The target is macrophage migration inhibitory factor.

Target sequence: MPMFLVNTNVAKSDIPPALLSEATEELAKAMGKPVQYLAVHIIPDQLMMFGGKGDPCALCSLHSIGKMEGAQKRYSKLLCGLLNKHLGISPDRIYVNFFDMEAANVAWNNSTFG

Starting binder sequence: GKKMLTKKELRKYAEEILELFKNKEYEKAIKALNEKFKGKEVGEKYKHVLDAFDWIRKNYSADEIDDEIGEMQVEFFEFLLKIIN

Predicted complex (target, then binder):
Amino acid sequence: MPMFLVNTNVAKSDIPPALLSEATEELAKAMGKPVQYLAVHIIPDQLMMFGGKGDPCALCSLHSIGKMEGAQKRYSKLLCGLLNKHLGISPDRIYVNFFDMEAANVAWNNSTFG
Amino acid sequence: GKKMLTKKELRKYAEEILELFKNKEYEKAIKALNEKFKGKEVGEKYKHVLDAFDWIRKNYSADEIDDEIGEMQVEFFEFLLKIIN
């Protein structure tokens, strides 16, 4: 049920094929959820500015059912590390928004989780 | 032989393992995951659930599970039990 979205001004041609699978596997292990319930979405080539500059940057969200309470810093370090390693984006040019979702507000396979 | 699990067996084993995670018996929980699910199959409707259990089994040893990860497993098993219904 974790849903990780990345918006970035990094070009699609510069997105390594491995980023999707590595982000899925590492986030699944960190969150204790099998990969079958993760979705990772990377949107490249976006018109973006961070801190008034057009250098590489990312705006991200992580939605998950339940409470991430106390883990957000650890997840941010993991996610920023992945984006730095694969995309060359400095961690100080990445925002990650965390959203605790109520199970009733997430639907899959024609039903909600709540 | 005995490699096909019924819906009832899948649910029963998931409930037993959920209780082990709730009681913080992580070694027993991982052992039970291996004993009950390794090498098993299910009907197509529940393949997604069994694959999820197989992922946990393959990616965690008991010594990797602290109480934070253990609580995540409690949440996740409760979710999977709703799907098996």

All structures and outcomes described here are computed predictions, and none has been measured in an experiment.

Q: Is predicted binding up, down or flat after the swap A52G in the binder's helix 3?

A: Flat. Neither version can be placed reliably on the target, so there are no contacts to show what losing the methyl group does. The starting design remains the current lead.

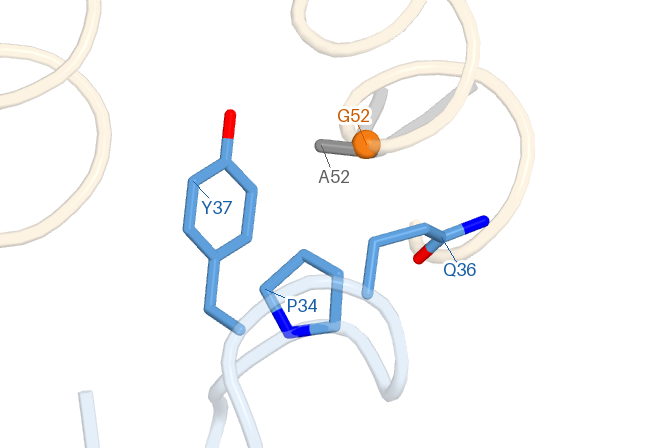
A52G with target P34, Q36 and Y37, showing the old side chain in gray, the new one in orange and target residues in blue. These views use one predicted model apiece and draw its polar contacts as dashes; some don't hold up in repeat predictions, and the text doesn't count them.

Q: Could you check whether M72G, in helix 4, gives the target a stronger predicted partner than the current lead?

A: Yes, a stronger one. The binder now takes up a defined position, with G72 just brushing target M31, G32 and K33. Removing the long methionine side chain probably lets the helix sit closer to this stretch. M72G is carried forward.

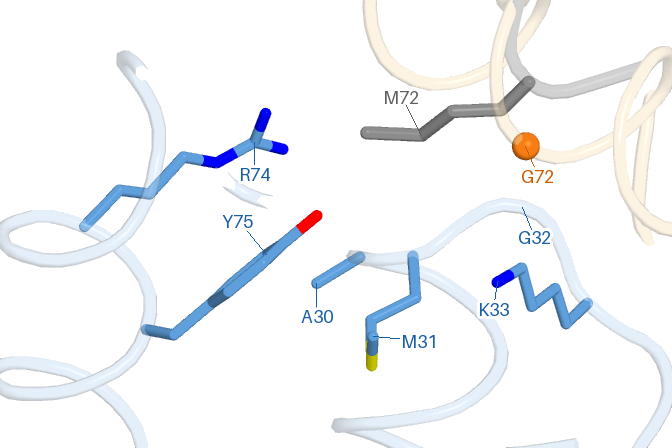
M72G with target M31, G32 and K33.

Q: Does E68F, in helix 4, raise, lower or preserve predicted binding?

A: It lowers it. Binder E68 rests against target A71 and forms a salt bridge with target R74. Phenylalanine cannot make that charge pair, which may be why this particular design loses its defined position. The swap is dropped.

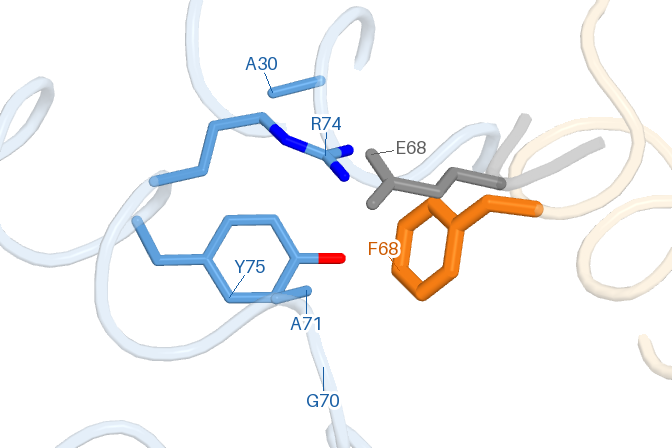
E68F with target G70, A71 and R74.

Q: What is the verdict on F76L with E78V, both in helix 4: tighter, looser or the same predicted binding?

A: Looser. Binder F76 lies against target P34 and Y37, while binder E78 has no lasting contact. The variant has no reliable placement. Losing an aromatic ring beside proline and tyrosine is a plausible cause, but this trial cannot separate the swaps. Neither is kept.

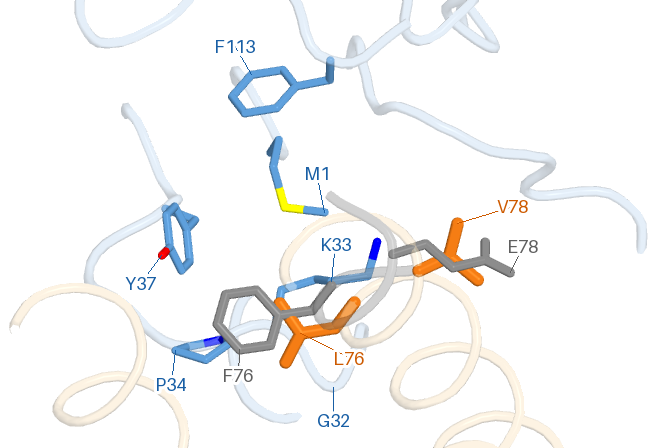
F76L and E78V with target M1, P34 and Y37.

Q: Up, down or flat: where does modelled binding go after K82I with I83E in helix 4?

A: Far down. In the current lead, K82 leans on target F113 and I83 on target W108, whereas the variant's position is uncertain. A carboxylate is generally a poor replacement for a hydrophobic group beside tryptophan, though either swap could contribute. Both are discarded.

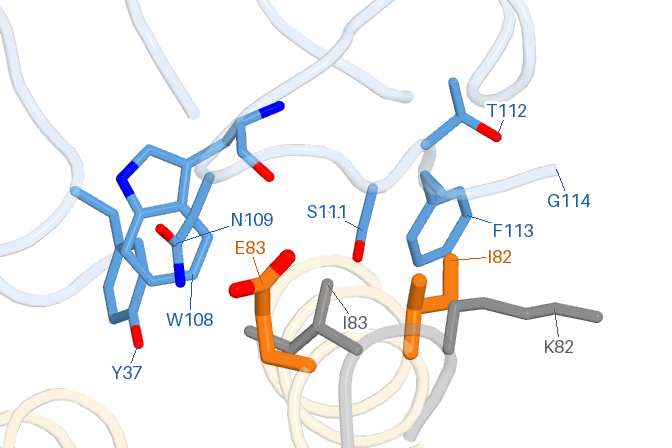
K82I and I83E, laid onto the earlier design's pose, with target W108 and F113.

Q: Is V49M, in helix 3, predicted to give the target a stronger partner?

A: Yes, a stronger one. Valine and methionine both only graze target Y37, so the local contacts do not explain the gain. Elsewhere, binder Y60 gains a hydrogen bond to the backbone of target A28, perhaps through a small shift in how the binder sits. V49M joins the current lead.

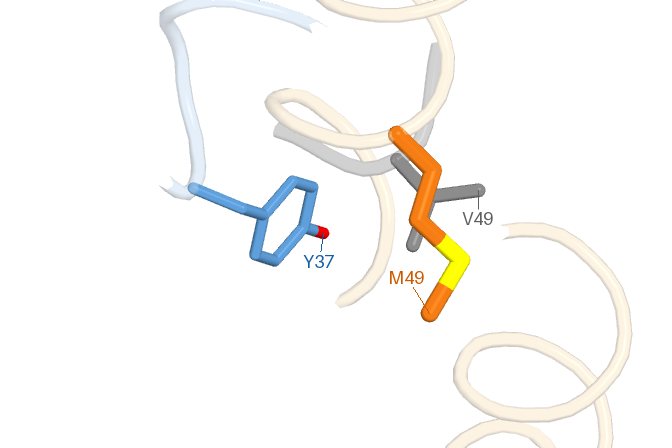
V49M with target Y37.

Q: Does E68F with L80V, both in helix 4, raise, lower or preserve computed binding?

A: It raises it. Binder position 68 trades its salt bridge with target R74 for ring contacts with target G70, A71 and R74, and binder D66 takes up a bridge to that arginine. Binder position 80 loses a faint touch on target Y37, and binder I83 loses contact with target W108. E68F alone was unfavorable earlier, so the difference may lie in L80V or in having M49 present. Both swaps are kept.

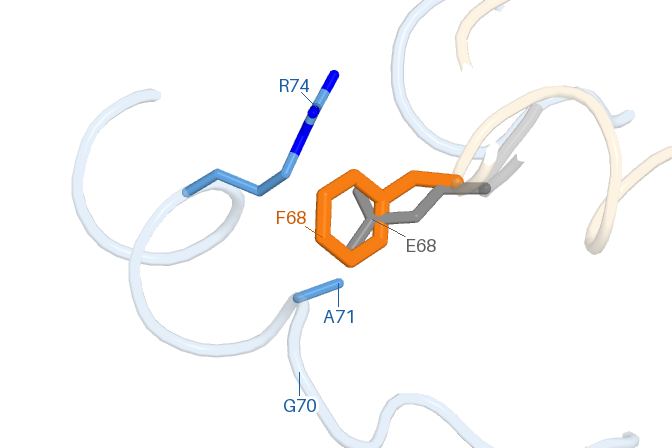
E68F with target G70, A71 and R74.

Q: Is binding predicted to be tighter, looser or the same with F68E and G72M in helix 4?

A: Much looser. Binder E68 recovers its salt bridge with target R74 as binder D66 loses its own. M72 presses against target M31 and G32, and binder F76 reaches target M1. However, binder I69 loses contact with target G32, and binder Q73 loses its backbone hydrogen bond to that glycine. Methionine may prop the helix away, consistent with the earlier gain from M72G. The current lead stands.

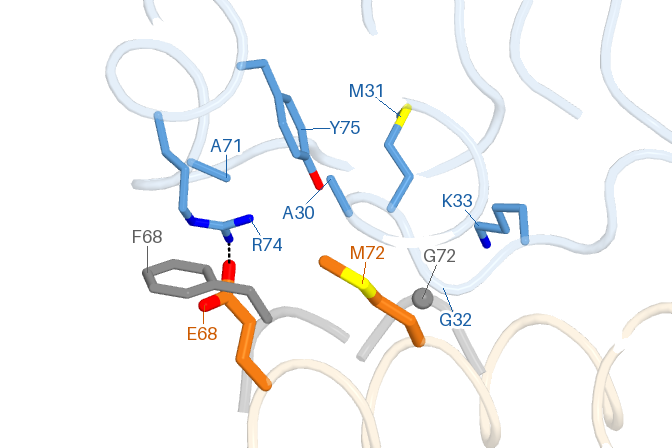
F68E and G72M with target M31, G32 and R74.

Q: After A52R in helix 3 and F79L in helix 4, is predicted binding up, down or flat?

A: Sharply down. The binder's small A52 nestles against target P34, Q36 and Y37, and its F79 meets target M1 and F113. The variant cannot be placed with confidence. Arginine may crowd the first site, and leucine may underfill the second, but their shares are unknown. Neither is kept.

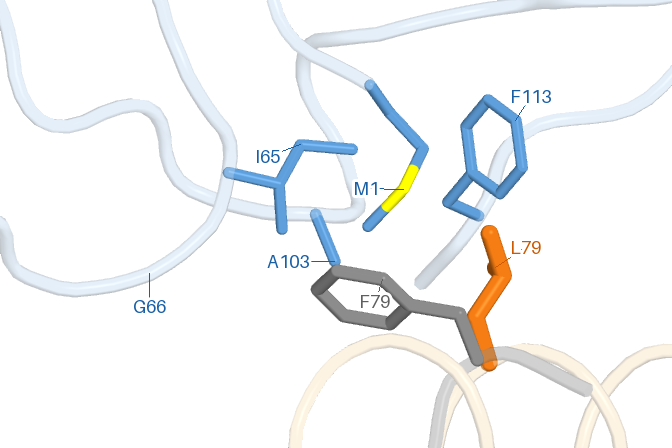
F79L, laid onto the earlier design's pose, with target M1, I65 and F113.

Q: Could you check whether F76L alone makes a stronger predicted partner for the target?

A: No, a far weaker one. Leucine still touches target P34 and Y37, as phenylalanine does. Yet binder H48 loses its hydrogen bond to the backbone of target Q36, and binder D51 and A52 lose contact with that glutamine too. The ring on helix 4 therefore seems to help seat helix 3. F76 stays.

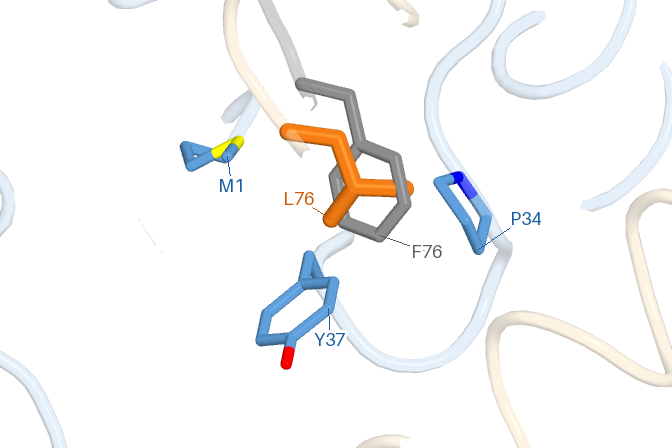
F76L with target M1, P34 and Y37.

Q: Is F76K expected to raise, lower or preserve binding?

A: Lower it, by a lot. With lysine replacing the ring that lies against target P34 and Y37, the binder has no dependable position. A flexible, charged chain probably suits this nonpolar patch poorly, and the leucine result suggests that shape matters as well. The swap is dropped.

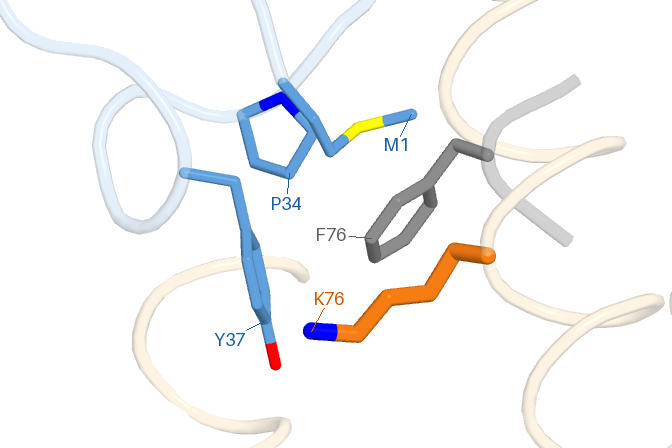
F76K, laid onto the earlier design's pose, with target M1, P34 and Y37.

Q: What is the verdict on Y46N in helix 3: tighter, looser or the same modelled binding?

A: About the same. Neither residue keeps up a contact with the target, which may explain the tolerance. Binder H48 switches its hydrogen bond from the backbone of target Q36 to target Y37. The current lead is unchanged.

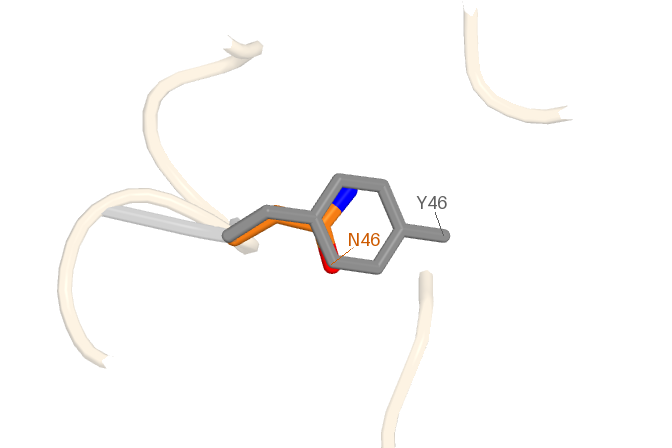
Y46N, with no target residue near enough to be drawn.

Q: Up, down or flat: what is predicted for binding after W55N in helix 3 and K82Q in helix 4?

A: Far down. Binder W55 spans target A28, K29, P34 and V35, while binder K82 lies along target F113 and G114. The variant has no reliable placement. Asparagine is probably too small and polar to cover tryptophan's patch, although K82Q may also cost something. Both are discarded.

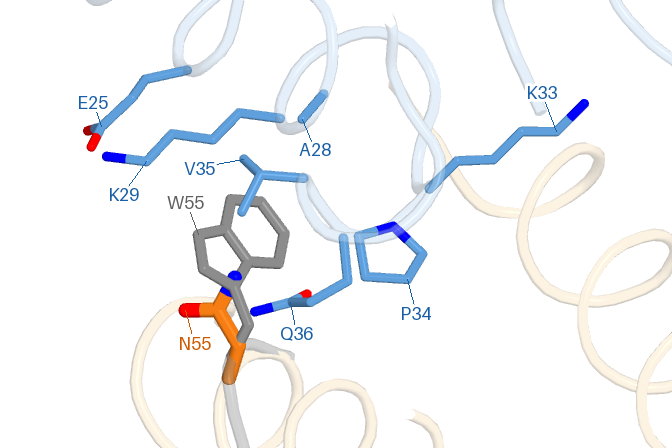
W55N, laid onto the earlier design's pose, with target A28, K29, P34 and V35.

Q: Does F68E alone give the target a stronger predicted partner than the current lead?

A: No, a roughly equivalent one. Phenylalanine touches target G70, A71 and R74, and glutamate keeps the latter two. Either serves in this background, which points to G72M as the main liability when it was paired with F68E. The current lead retains F68.

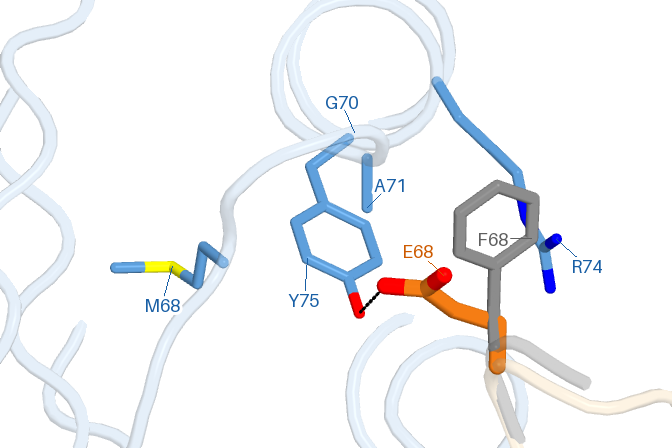
F68E with target G70, A71 and R74.

Q: Do N59M in helix 3 and Y60R in the following loop raise, lower or preserve predicted binding?

A: They lower it. Binder N59 sits against target K29, whereas methionine only skims target E25 and K29. Binder Y60 rests on target K29 and hydrogen bonds to the backbone of target A28 and K29, but arginine keeps just the bond to K29. A poorer fit or a positive charge near lysine could be responsible. Neither swap is kept.

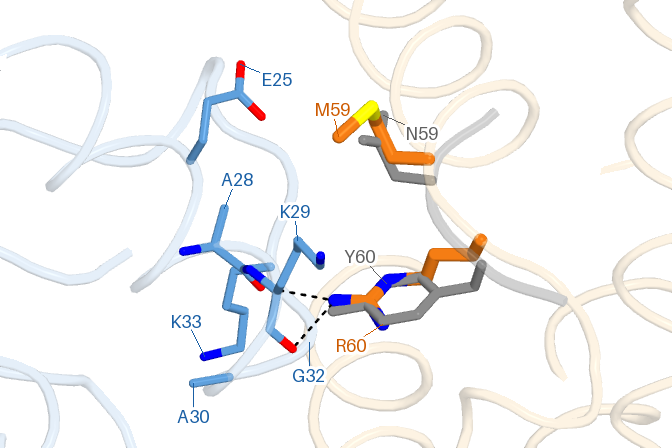
N59M and Y60R with target E25, A28 and K29.

Q: Is computed binding tighter, looser or the same with Y46N in helix 3 and Q73I in helix 4?

A: Tighter. Binder position 46 still has no lasting target contact. Binder Q73 hydrogen bonds to the backbone of target G32, and isoleucine rests against that glycine instead. Binder I69 loses its contact there, while binder I83 regains target W108. Since Y46N alone was neutral, Q73I probably drives the gain, perhaps by fitting snugly over the glycine. Both swaps are carried forward.

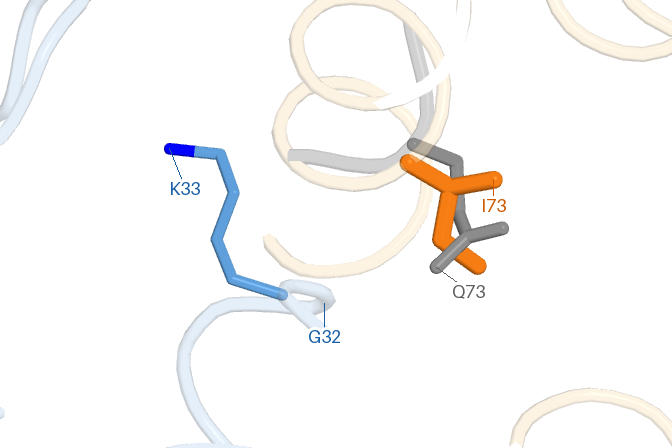
Q73I with target G32 and K33.

Q: Is predicted binding up, down or flat after M49V in helix 3 with I73L in helix 4?

A: Flat. Binder position 49 still grazes target Y37, leucine covers target G32 as isoleucine does, and binder H48 gains a backbone hydrogen bond to target Y37. These hydrophobic exchanges appear tolerated here, though opposite effects could be cancelling. The current lead stands.

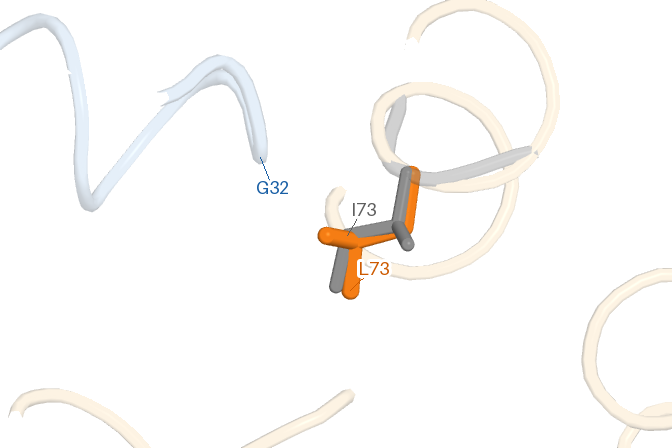
I73L with target G32.

The best design overall carries Y46N, V49M, E68F, M72G, Q73I and L80V. It has a confidently modelled interface and is predicted to bind far better than the start.

Final binder sequence: GKKMLTKKELRKYAEEILELFKNKEYEKAIKALNEKFKGKEVGEKNKHMLDAFDWIRKNYSADEIDDFIGEGIVEFFEFVLKIIN

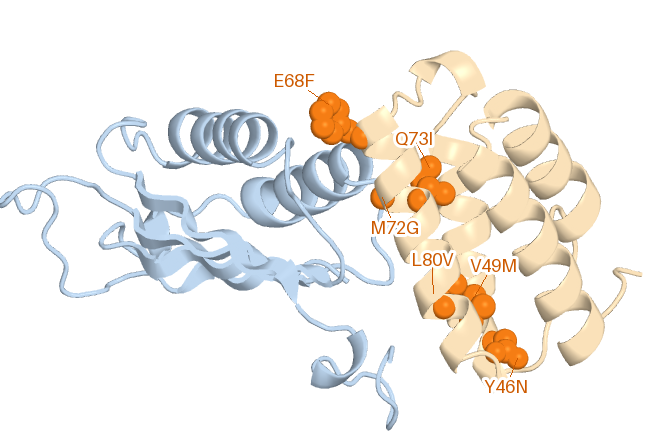
The whole final complex, with the target in pale blue, the binder in pale orange and side chains that differ from the start as orange spheres.

The predictions favor a largely hydrophobic face on binder helices 3 and 4. The clearest preference is for an aromatic ring at binder F76, against target M1, P34 and Y37. Binder W55 covers target A28, K29, P34 and V35, binder F79 fits among target M1, I65, G66, A103 and F113, and binder I83 meets target W108 and F113. Large nonpolar side chains appear to suit these three positions, although each was changed only alongside another swap.

Where the helices approach the target closely, the predictions favor small residues: glycine at binder position 72 and probably alanine at 52. Isoleucine or leucine suits position 73, over target G32. Polar contacts surround this core, with binder H48 hydrogen bonding to the backbone of target Q36, and binder E64, D66 and E75 forming salt bridges with target K29, R74 and K33, respectively. None of those four was varied. Binder position 46 accepts tyrosine or asparagine, and the preferences at 49 and 68 seem to depend on the rest of the design.

The predictions argue against methionine at binder position 72 and against leucine or lysine at 76. With less certainty, because the swaps came in pairs, they also disfavor shrinking W55 or F79, putting a charge at 52 or 83, and disturbing N59 and Y60 where they meet target K29.